The target was a cell-wall binding lipoprotein from Pseudogracilibacillus auburnensis: MRKKYIFRISLIFLLCMLSACSKGVGGKSKPEYEEINSAFIENVQAPLEELILTLDEIEIEFINESISEEEAIDKHSKEVNSFIKEKSEFIKNYPKLKTKEGENYFDMIVSGYDISFEALTIVDEYFDKNITNTLDDKHIEEIETTFEPMENELNEILEQLEDVHEQVFVDYDIDLERIYFLE

The starting design was a 69-residue minibinder: MKRNFFEYLYFKIKLLKKENIKFLKAVLKKFNGDEDEDEDEDEDKEIIEKYKKKDPRLYEVALEIAKRQ

Predicted complex (target, then binder):
């Protein structure tokens, strides 16, 4: 009654044969999973975590009256915009990938970080209203409504990344580090 | 231990609202060890316990911010 195993075995053979048939690249171009994974963890994820600490520190400096409203708004906006610009340049200037699998993995990761950068932009856009105490319940509802579809999309991308990481482990015996857009 | 980026950002925004500033200051004093004024410790403790019960997610974000100092 369950033909699932037979269908799954046939699909695996097809994928393996397609890889062999498409190896017109001489079997030398191993997909760039490790390079991409390490590069984004080091150059995007870790700096994103540092950015969050920096933004929290700006808020604390404001609360402690160490900086003015205007200084806090300017510092917060500068940090967010500089980060997004720098990381967008890193992504744009990433070395050309030689495999379709590498390109797909790279695009999937970039799609997730693009959502994270948009969320940061939204936080920054509301920051002046926040510290000037002009953020009302309508603004909060707008943020909730905007974030919900973004979070849903990011969660879908994370599921796809986990599927890719599982397949990479099966195919290459490589245990890729999880890319989390929140830590 | 919560890995929801959007939830964290959302509650950061809420935490800076005027009604929550006294709570945030109380949490920051507790974790920074800034003992300029000890006479407010009872009020600070009461406010912190109030938020811990009534708005646990906002409480968690305040703790994360305070611990990162």
């Amino acid at each position: 009654m369950r033909k699932k195993y037979i269908f799954r075995i046939s699909l695996i053979f097809l994928l393996c044969m397609l890889s062999a048939c498409s190896k017109g690249v001489g079997g030398k171009s191993k997909p760039e999973y490790e390079e991409i994974n390490s590069a984004f963890i080091e150059n995007v994820q870790a700096p994103l975590e540092e950015l969050i600490l920096t933004l929290d520190e700006i808020e604390i400096e404001f609360i402690n009256e160490s900086i003015s409203e205007e200084e806090a708004i300017d510092k917060h906006s500068k940090e967010v915009n500089s980060f997004i610009k720098e990381k967008s340049e890193f992504i744009k200037n990433y070395p050309k990938l030689k495999t379709k699998e590498g390109e797909n993995y790279f695009d999937m990761i970039v799609s997730g970080y693009d959502i994270s950068f948009e969320a940061l932009t939204i936080v920054d856009e509301y920051f002046d209203k926040n510290i000037t105490n002009t953020l009302d319940d309508k603004h909060i509802e707008e943020i909730e409504t905007t974030f919900e579809p973004m979070e849903n999309e990011l969660n879908e991308i994370l599921e796809q990344l986990e599927d890719v990481h599982e397949q990479v482990f099966v195919d290459y015996d490589i245990d890729l580090e999880r890319i989390y857009f929140l830590e | 231990m919560k890995r929801n980026f959007f939830e964290y950002l959302y509650f950061k925004i809420k935490l800076l609202k005027k009604e929550n500033i006294k709570f945030l200051k109380a949490v920051l004093k507790k974790f920074n060890g800034d003992e300029d004024e000890d006479e407010d410790e009872d009020e600070d403790k009461e406010i912190i316990e109030k938020y811990k019960k009534k708005d646990p997610r906002l409480y968690e974000v305040a703790l994360e911010i305070a611990k990162r100092q």

The site was largely helical. The binder's first helix lay across hydrophobic target residues, including Ala119, Leu120, Val123 and Phe147, bordered by the acidic Asp56, Glu59, Glu144 and Glu151. Its second and fourth helices covered a patch around target Ile60 and Ile63. All structures and outcomes here were computed, not measured.

## Mutant 1: Phe6Trp + Ile13Tyr

In the binder's first helix, Phe6 sat among target Ile115, Ala119, Phe147, Met150, Glu151 and Leu154, while Ile13 touched target Val123 and Ile143. Predicted binding by this mutant trailed that of the starting design. Its placement was uncertain, though either larger ring may have crowded the interface.

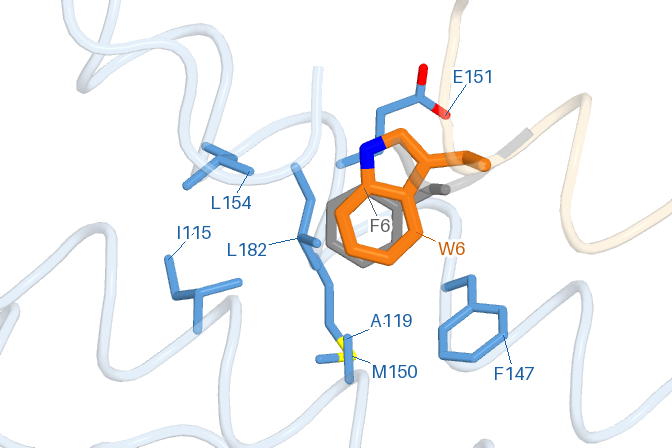
Phe6Trp near target Ile115, Phe147 and Leu154, with the old side chain gray, the new one orange and target residues blue. These views use one predicted model apiece and draw its polar contacts as dashes; the text follows the consensus of the predictions, so the two can differ.

## Mutant 2: Arg3Tyr + Leu16His

Binder loop residue Arg3 grazed target Leu182 and Glu183, and first-helix Leu16 rested against target Glu59, Ile63, Phe127 and Asn130. The pair seemed unfavorable to predicted binding. Tyr3 stayed peripheral. His16 hydrogen-bonded to target Glu59 but left Ile63 and Phe127, and binder Ile13 lost its backbone hydrogen bond to target Asn130. A polar ring may have been a poor replacement for leucine.

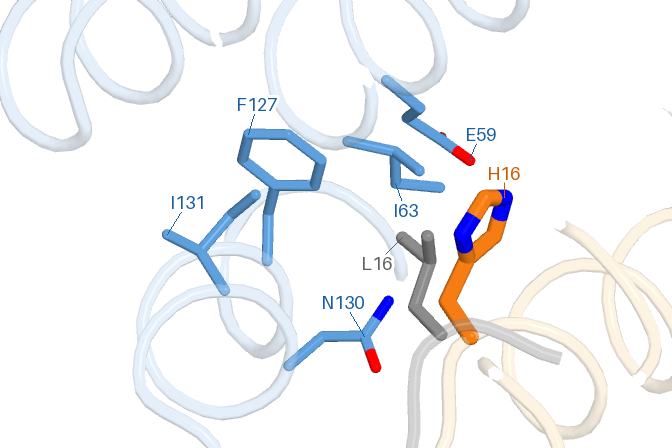
Leu16His with target Glu59, Ile63, Phe127 and Asn130.

## Mutant 3: Asn4Leu + Lys12Tyr

Binder loop residue Asn4 hydrogen-bonded to target Glu151, and first-helix Lys12 formed salt bridges with target Asp56 and Glu59. What these substitutions produced was far weaker predicted binding. No reliable arrangement emerged, but removing a positive charge beside two carboxylates was a plausible cause.

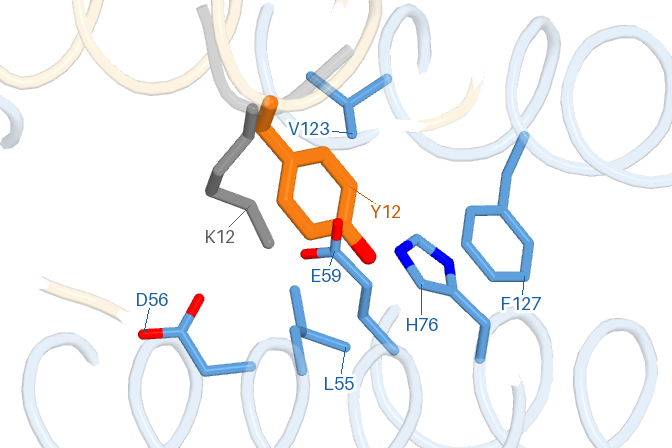
Lys12Tyr with target Leu55, Asp56, Glu59 and His76.

## Mutant 4: Leu9Ile + Lys12Tyr

Binder Leu9, also in the first helix, touched target Ala119, Val123 and Phe147, while Lys12 paired with target Asp56 and Glu59. Modelled binding fell far behind that of the running best, still the starting design. The complex could not be placed with confidence, and the two effects could not be separated.

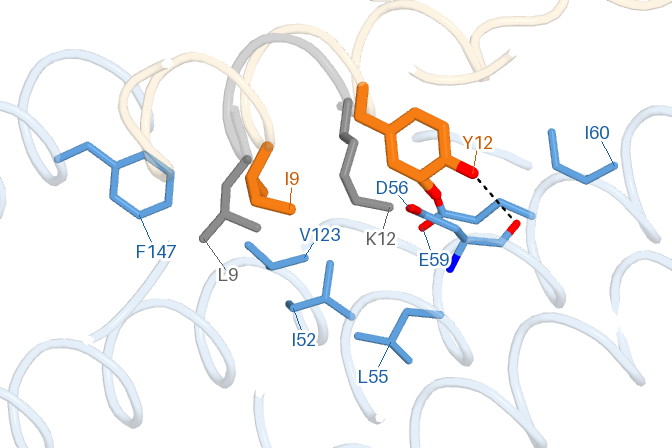
Leu9Ile + Lys12Tyr with target Asp56, Glu59, Val123 and Phe147.

## Mutant 5: Asn4Gln

This substitution lengthened the binder amide that hydrogen-bonded to target Glu151. It appeared favorable to predicted binding, and the mutant became the running best. Gln4 held no consistent target contact in this model, so the contacts did not explain the gain.

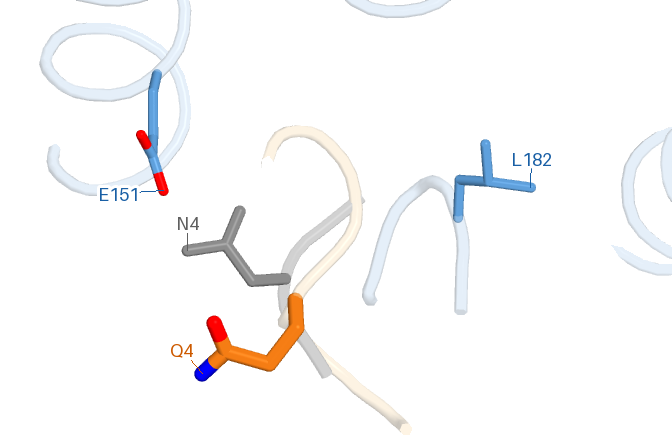
Asn4Gln with target Glu151 and Leu182.

## Mutant 6: Phe6Ile + Leu24Tyr

Binder Phe6 occupied the patch around target Phe147 and Met150, and second-helix Leu24 touched target Ile63. The pair produced tighter predicted binding and was carried forward. Ile6 kept target Phe147, Glu151 and Leu154, and Tyr24 kept target Ile63. Binder Phe5 newly reached target Leu48 and Ile52, and binder Leu9 reached target Leu120. A smaller residue 6 may have let the helix settle, although neither substitution was tested alone.

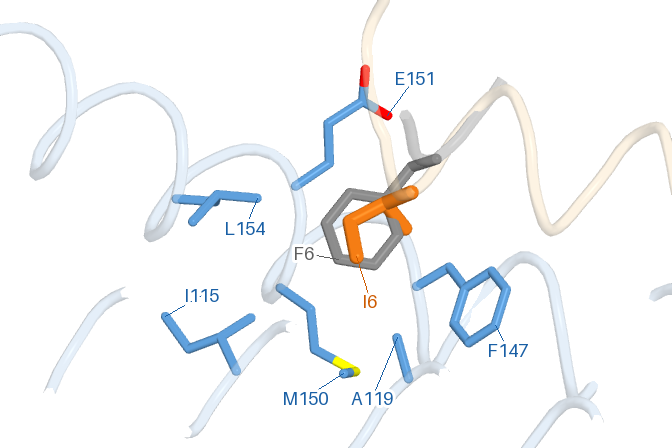
Phe6Ile with target Phe147, Met150, Glu151 and Leu154.

## Mutant 7: Phe5Leu + Tyr10Arg

In the first helix, Phe5 touched target Leu48, Ile52, Ser116, Leu120, Phe181 and Leu182, and Tyr10 lay on target Ile140, Glu144 and Phe147. Predicted binding resembled that of the running best, which was retained. Leu5 lost target Leu120 and Phe181 but made a backbone hydrogen bond with target Tyr180. Arg10 gave up target Ile140 and formed salt bridges with Glu144 and Glu151. Polar gains may have offset lost packing.

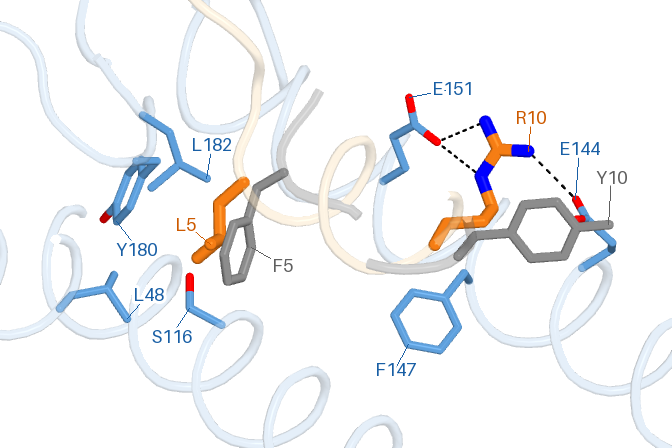
Phe5Leu + Tyr10Arg with target Leu48, Glu144, Glu151 and Tyr180.

## Mutant 8: Leu9Ile

Binder Leu9 now nestled against target Ala119, Leu120 and Val123. Placed in the running best, isoleucine seemed strongly unfavorable to predicted binding. Ile9 touched target Val123 and Phe147 but left Ala119 and Leu120, and binder Phe5 and Ile13 also lost contacts. Branching nearer the backbone probably disturbed how the helix sat.

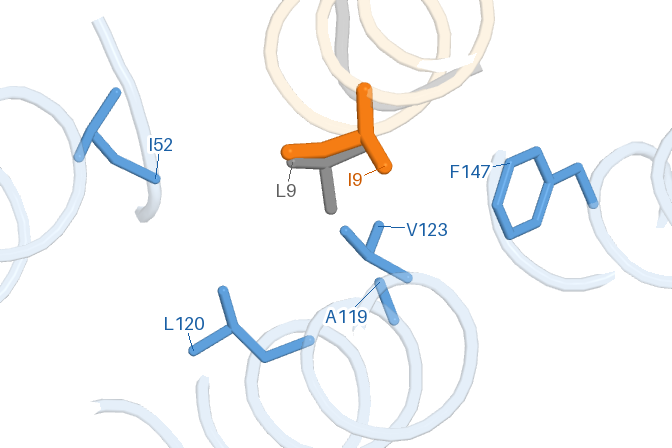
Leu9Ile with target Ala119, Leu120, Val123 and Phe147.

## Mutant 9: Glu7Ala + Leu28Glu

First-helix Glu7 lay near the like-charged target Glu151, and second-helix Leu28 covered target Ile60. What the pair produced was much weaker computed binding. Ala7 only brushed target Glu151, and Glu28 scarcely reached target Ile60 and Asn64. Trading a hydrophobic contact for a charge may have outweighed any relief of repulsion.

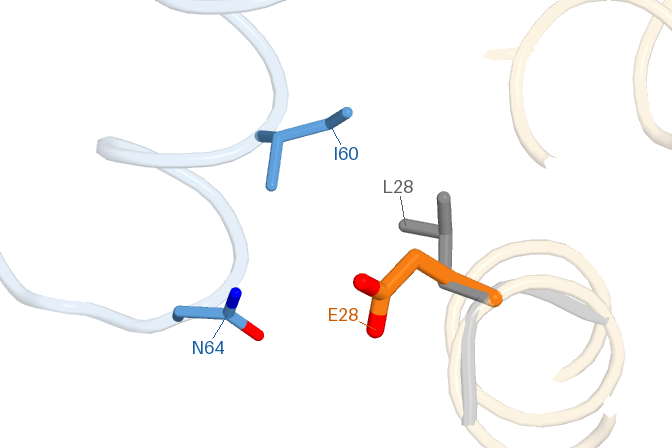
Leu28Glu with target Ile60 and Asn64.

## Mutant 10: Lys18Arg + Leu28Ile

In the binder's second helix, Lys18 touched target Asn133 and Leu28 touched target Ile60. Predicted binding was about level with that of the running best, so neither substitution was kept. Both new residues retained their partners, consistent with their conserved chemistry, although binder Lys17 lost contact with target Asn130 and Ile140.

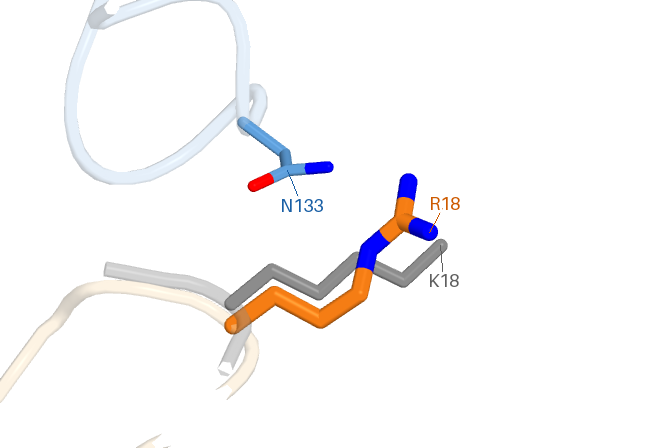
Lys18Arg with target Asn133.

## Mutant 11: Tyr10His

Binder Tyr10 spanned target Ile140, Glu144 and Phe147. Histidine there appeared unfavorable to modelled binding. It kept the latter two but lost Ile140, suggesting that a smaller, more polar ring covered this surface less well, without the salt bridges arginine had offered in exchange.

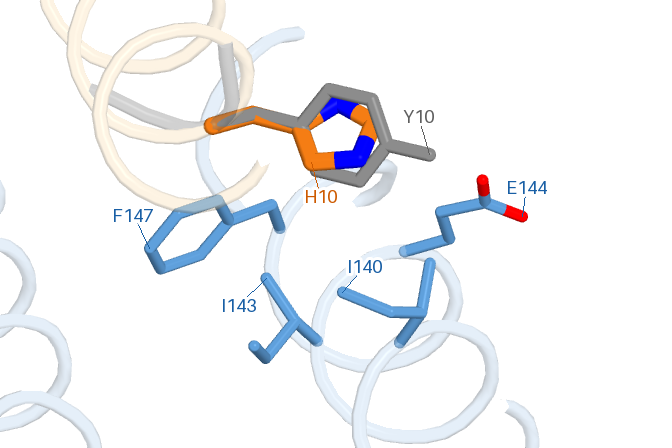
Tyr10His with target Ile140, Ile143, Glu144 and Phe147.

## Mutant 12: Ile21Trp + Gln69Ile

Second-helix Ile21 touched target Ile63, and the binder's terminal Gln69 touched target Ile60. The pair left predicted binding essentially unaltered and was not kept. Trp21 added target Phe62 and Ile69 added target Glu57, so extra contact here apparently counted for little.

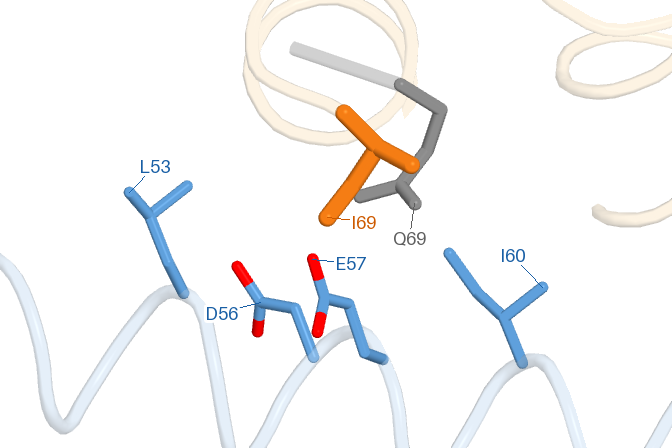
Gln69Ile with target Leu53, Asp56, Glu57 and Ile60.

## Mutant 13: Arg3Phe + Tyr10Phe

Binder Arg3 skimmed the target's C-terminus, while Tyr10 lay on target Ile140, Glu144 and Phe147. Predicted binding surpassed that of the running best, and both substitutions were carried forward. Phe3 only grazed target Phe181 and Leu182, whereas Phe10 kept tyrosine's partners and added target Ile143. Dropping the hydroxyl may have suited this hydrophobic patch, but a contribution from Phe3 could not be excluded.

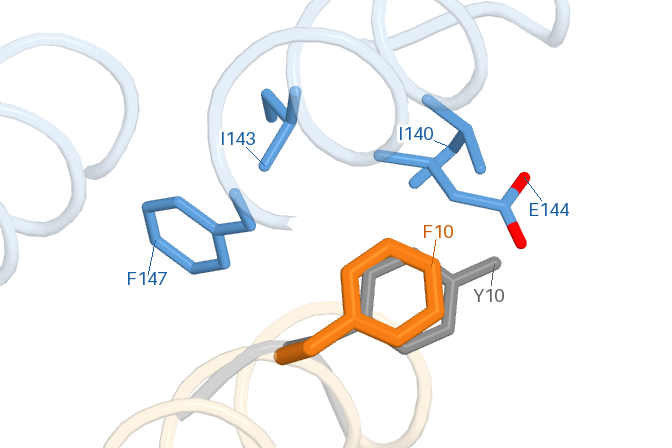
Tyr10Phe with target Ile140, Ile143, Glu144 and Phe147.

## Mutant 14: Leu9Phe

Binder Leu9 still touched target Ala119, Leu120 and Val123. Phenylalanine seemed unfavorable to predicted binding. The ring kept target Leu120 and Val123 and exchanged Ala119 for Ile52. As with isoleucine, hydrophobicity apparently could not make up for a different shape.

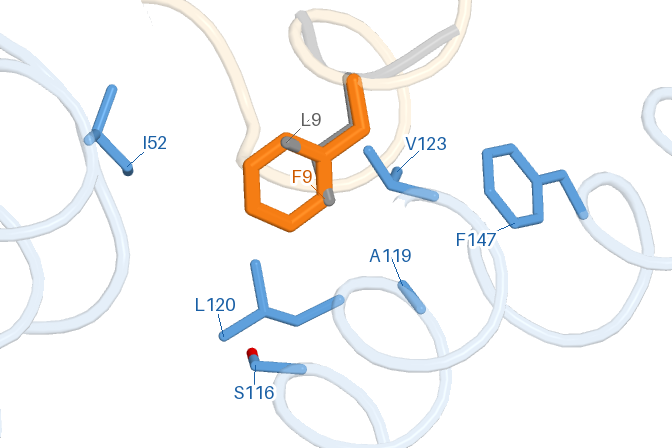
Leu9Phe with target Ile52, Ala119, Leu120 and Val123.

## Mutant 15: Glu7Ile + Leu16His

Binder Glu7 remained near target Glu151, and Leu16 now touched target Glu59 and Asn130. What the pair produced was far weaker predicted binding. Ile7 leaned on target Glu151, and His16 again hydrogen-bonded to target Glu59. Binder Gln4 and Lys25 lost hydrogen bonds that they had by then formed to the target backbone, at Glu151 and Ile63 respectively. The disturbance may therefore have spread beyond the substituted positions.

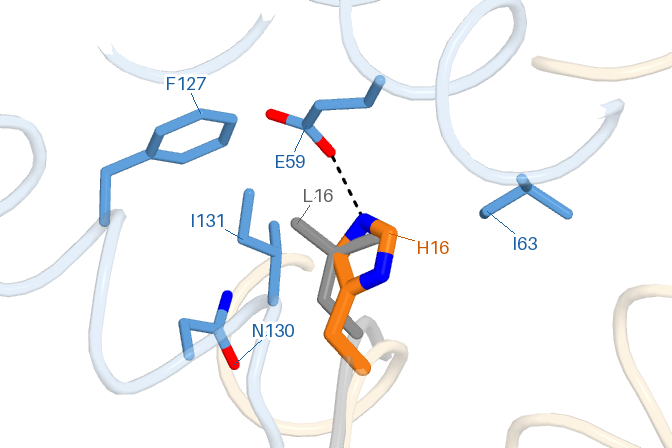
Leu16His with target Glu59, Ile63, Phe127 and Asn130.

## Mutant 16: Lys22Glu

Lys22, in the binder's second helix, had no persistent target partner. Computed binding after this charge reversal resembled that of the running best, which stayed in place. Glu22 found no partner either, which probably explained the tolerance.

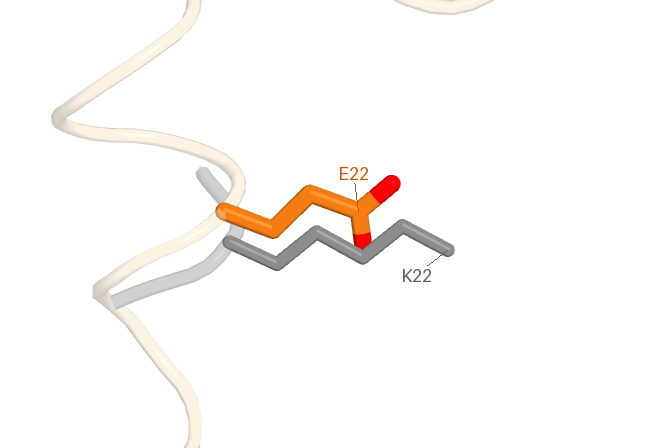
Lys22Glu, with no target residue near enough to be drawn.

## Mutant 17: Lys12Tyr

Binder Lys12 bridged target Asp56 and Glu59. On its own, tyrosine appeared strongly unfavorable to predicted binding. Tyr12 lay against target Glu59 and Val123 and hydrogen-bonded to target His76 and the Leu55 backbone. These contacts seemingly could not replace the salt bridges, a loss that probably also hurt mutants 3 and 4.

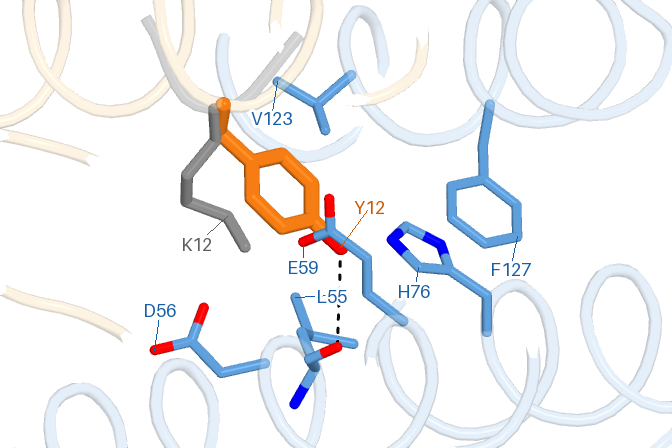
Lys12Tyr with target Leu55, Asp56, Glu59, His76 and Val123.

## Mutant 18: Tyr24Ala + Lys25Trp

Both second-helix residues touched target Ile63, and Lys25 also hydrogen-bonded to its backbone. The pair produced weaker predicted binding and was not kept. Ala24 and Trp25 still reached target Ile63, and Trp25 added target Asn64, but the hydrogen bond was gone. That loss, or the smaller side chain at position 24, may have been responsible.

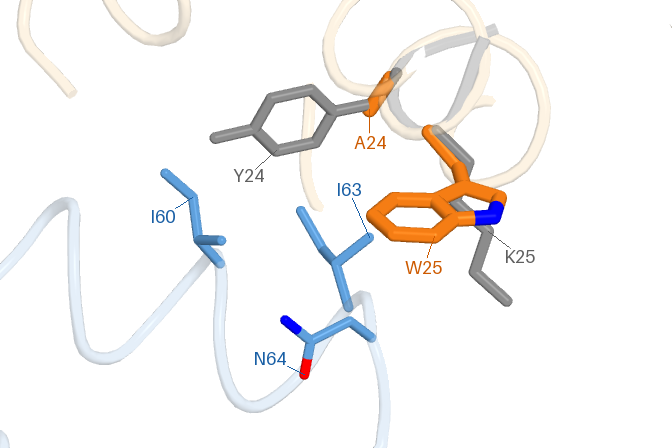
Tyr24Ala + Lys25Trp with target Ile60, Ile63 and Asn64.

## The overall best

Mutant 13 was the overall best, carrying Arg3Phe + Asn4Gln + Phe6Ile + Tyr10Phe + Leu24Tyr. It was predicted to bind far better than the starting design, and its interface was modelled with confidence. In that model, binder Gln4 hydrogen-bonded to target Asn155 and the Glu151 backbone.

Its sequence was: MKFQFIEYLFFKIKLLKKENIKFYKAVLKKFNGDEDEDEDEDEDKEIIEKYKKKDPRLYEVALEIAKRQ

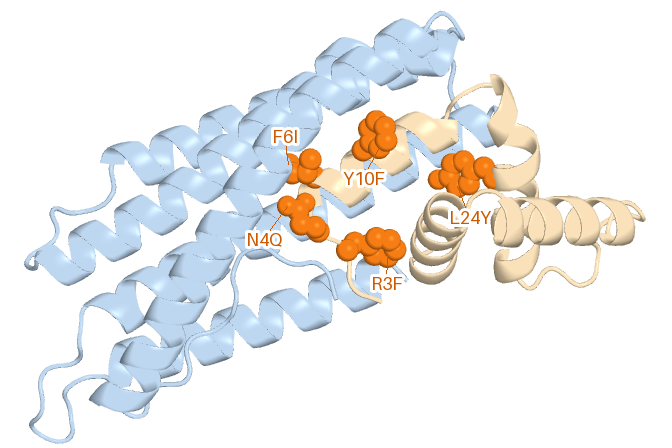
The final complex, with the target pale blue, the binder pale orange and side chains that differ from the start as orange spheres.

## What the predictions favored

The clearest preferences lay in the binder's first helix: leucine at position 9, against target Ala119, Leu120 and Val123, and positively charged lysine at 12, beside target Asp56 and Glu59. Glutamine at loop position 4 also helped on its own. Paired substitutions supported, less directly, isoleucine at 6 near target Phe147 and Leu154, phenylalanine at 10 over target Ile140 and Ile143, and tyrosine at 24 on target Ile63. The best design also retained hydrophobic side chains at binder positions 5, 13, 16 and 28, and a hydrogen-bonding lysine at 25.

The predictions argued against isoleucine or phenylalanine at binder position 9, histidine at 10 and tyrosine at 12. From pairs alone, they also cautioned against larger rings at 6 and 13, histidine at 16, alanine at 24 with tryptophan at 25, and glutamate at 28. Both pairs that replaced binder Glu7 fared much worse, despite its like-charged neighbor. Overall, the predictions favored closely fitting hydrophobic side chains at the center of the site and a positive charge at its acidic rim.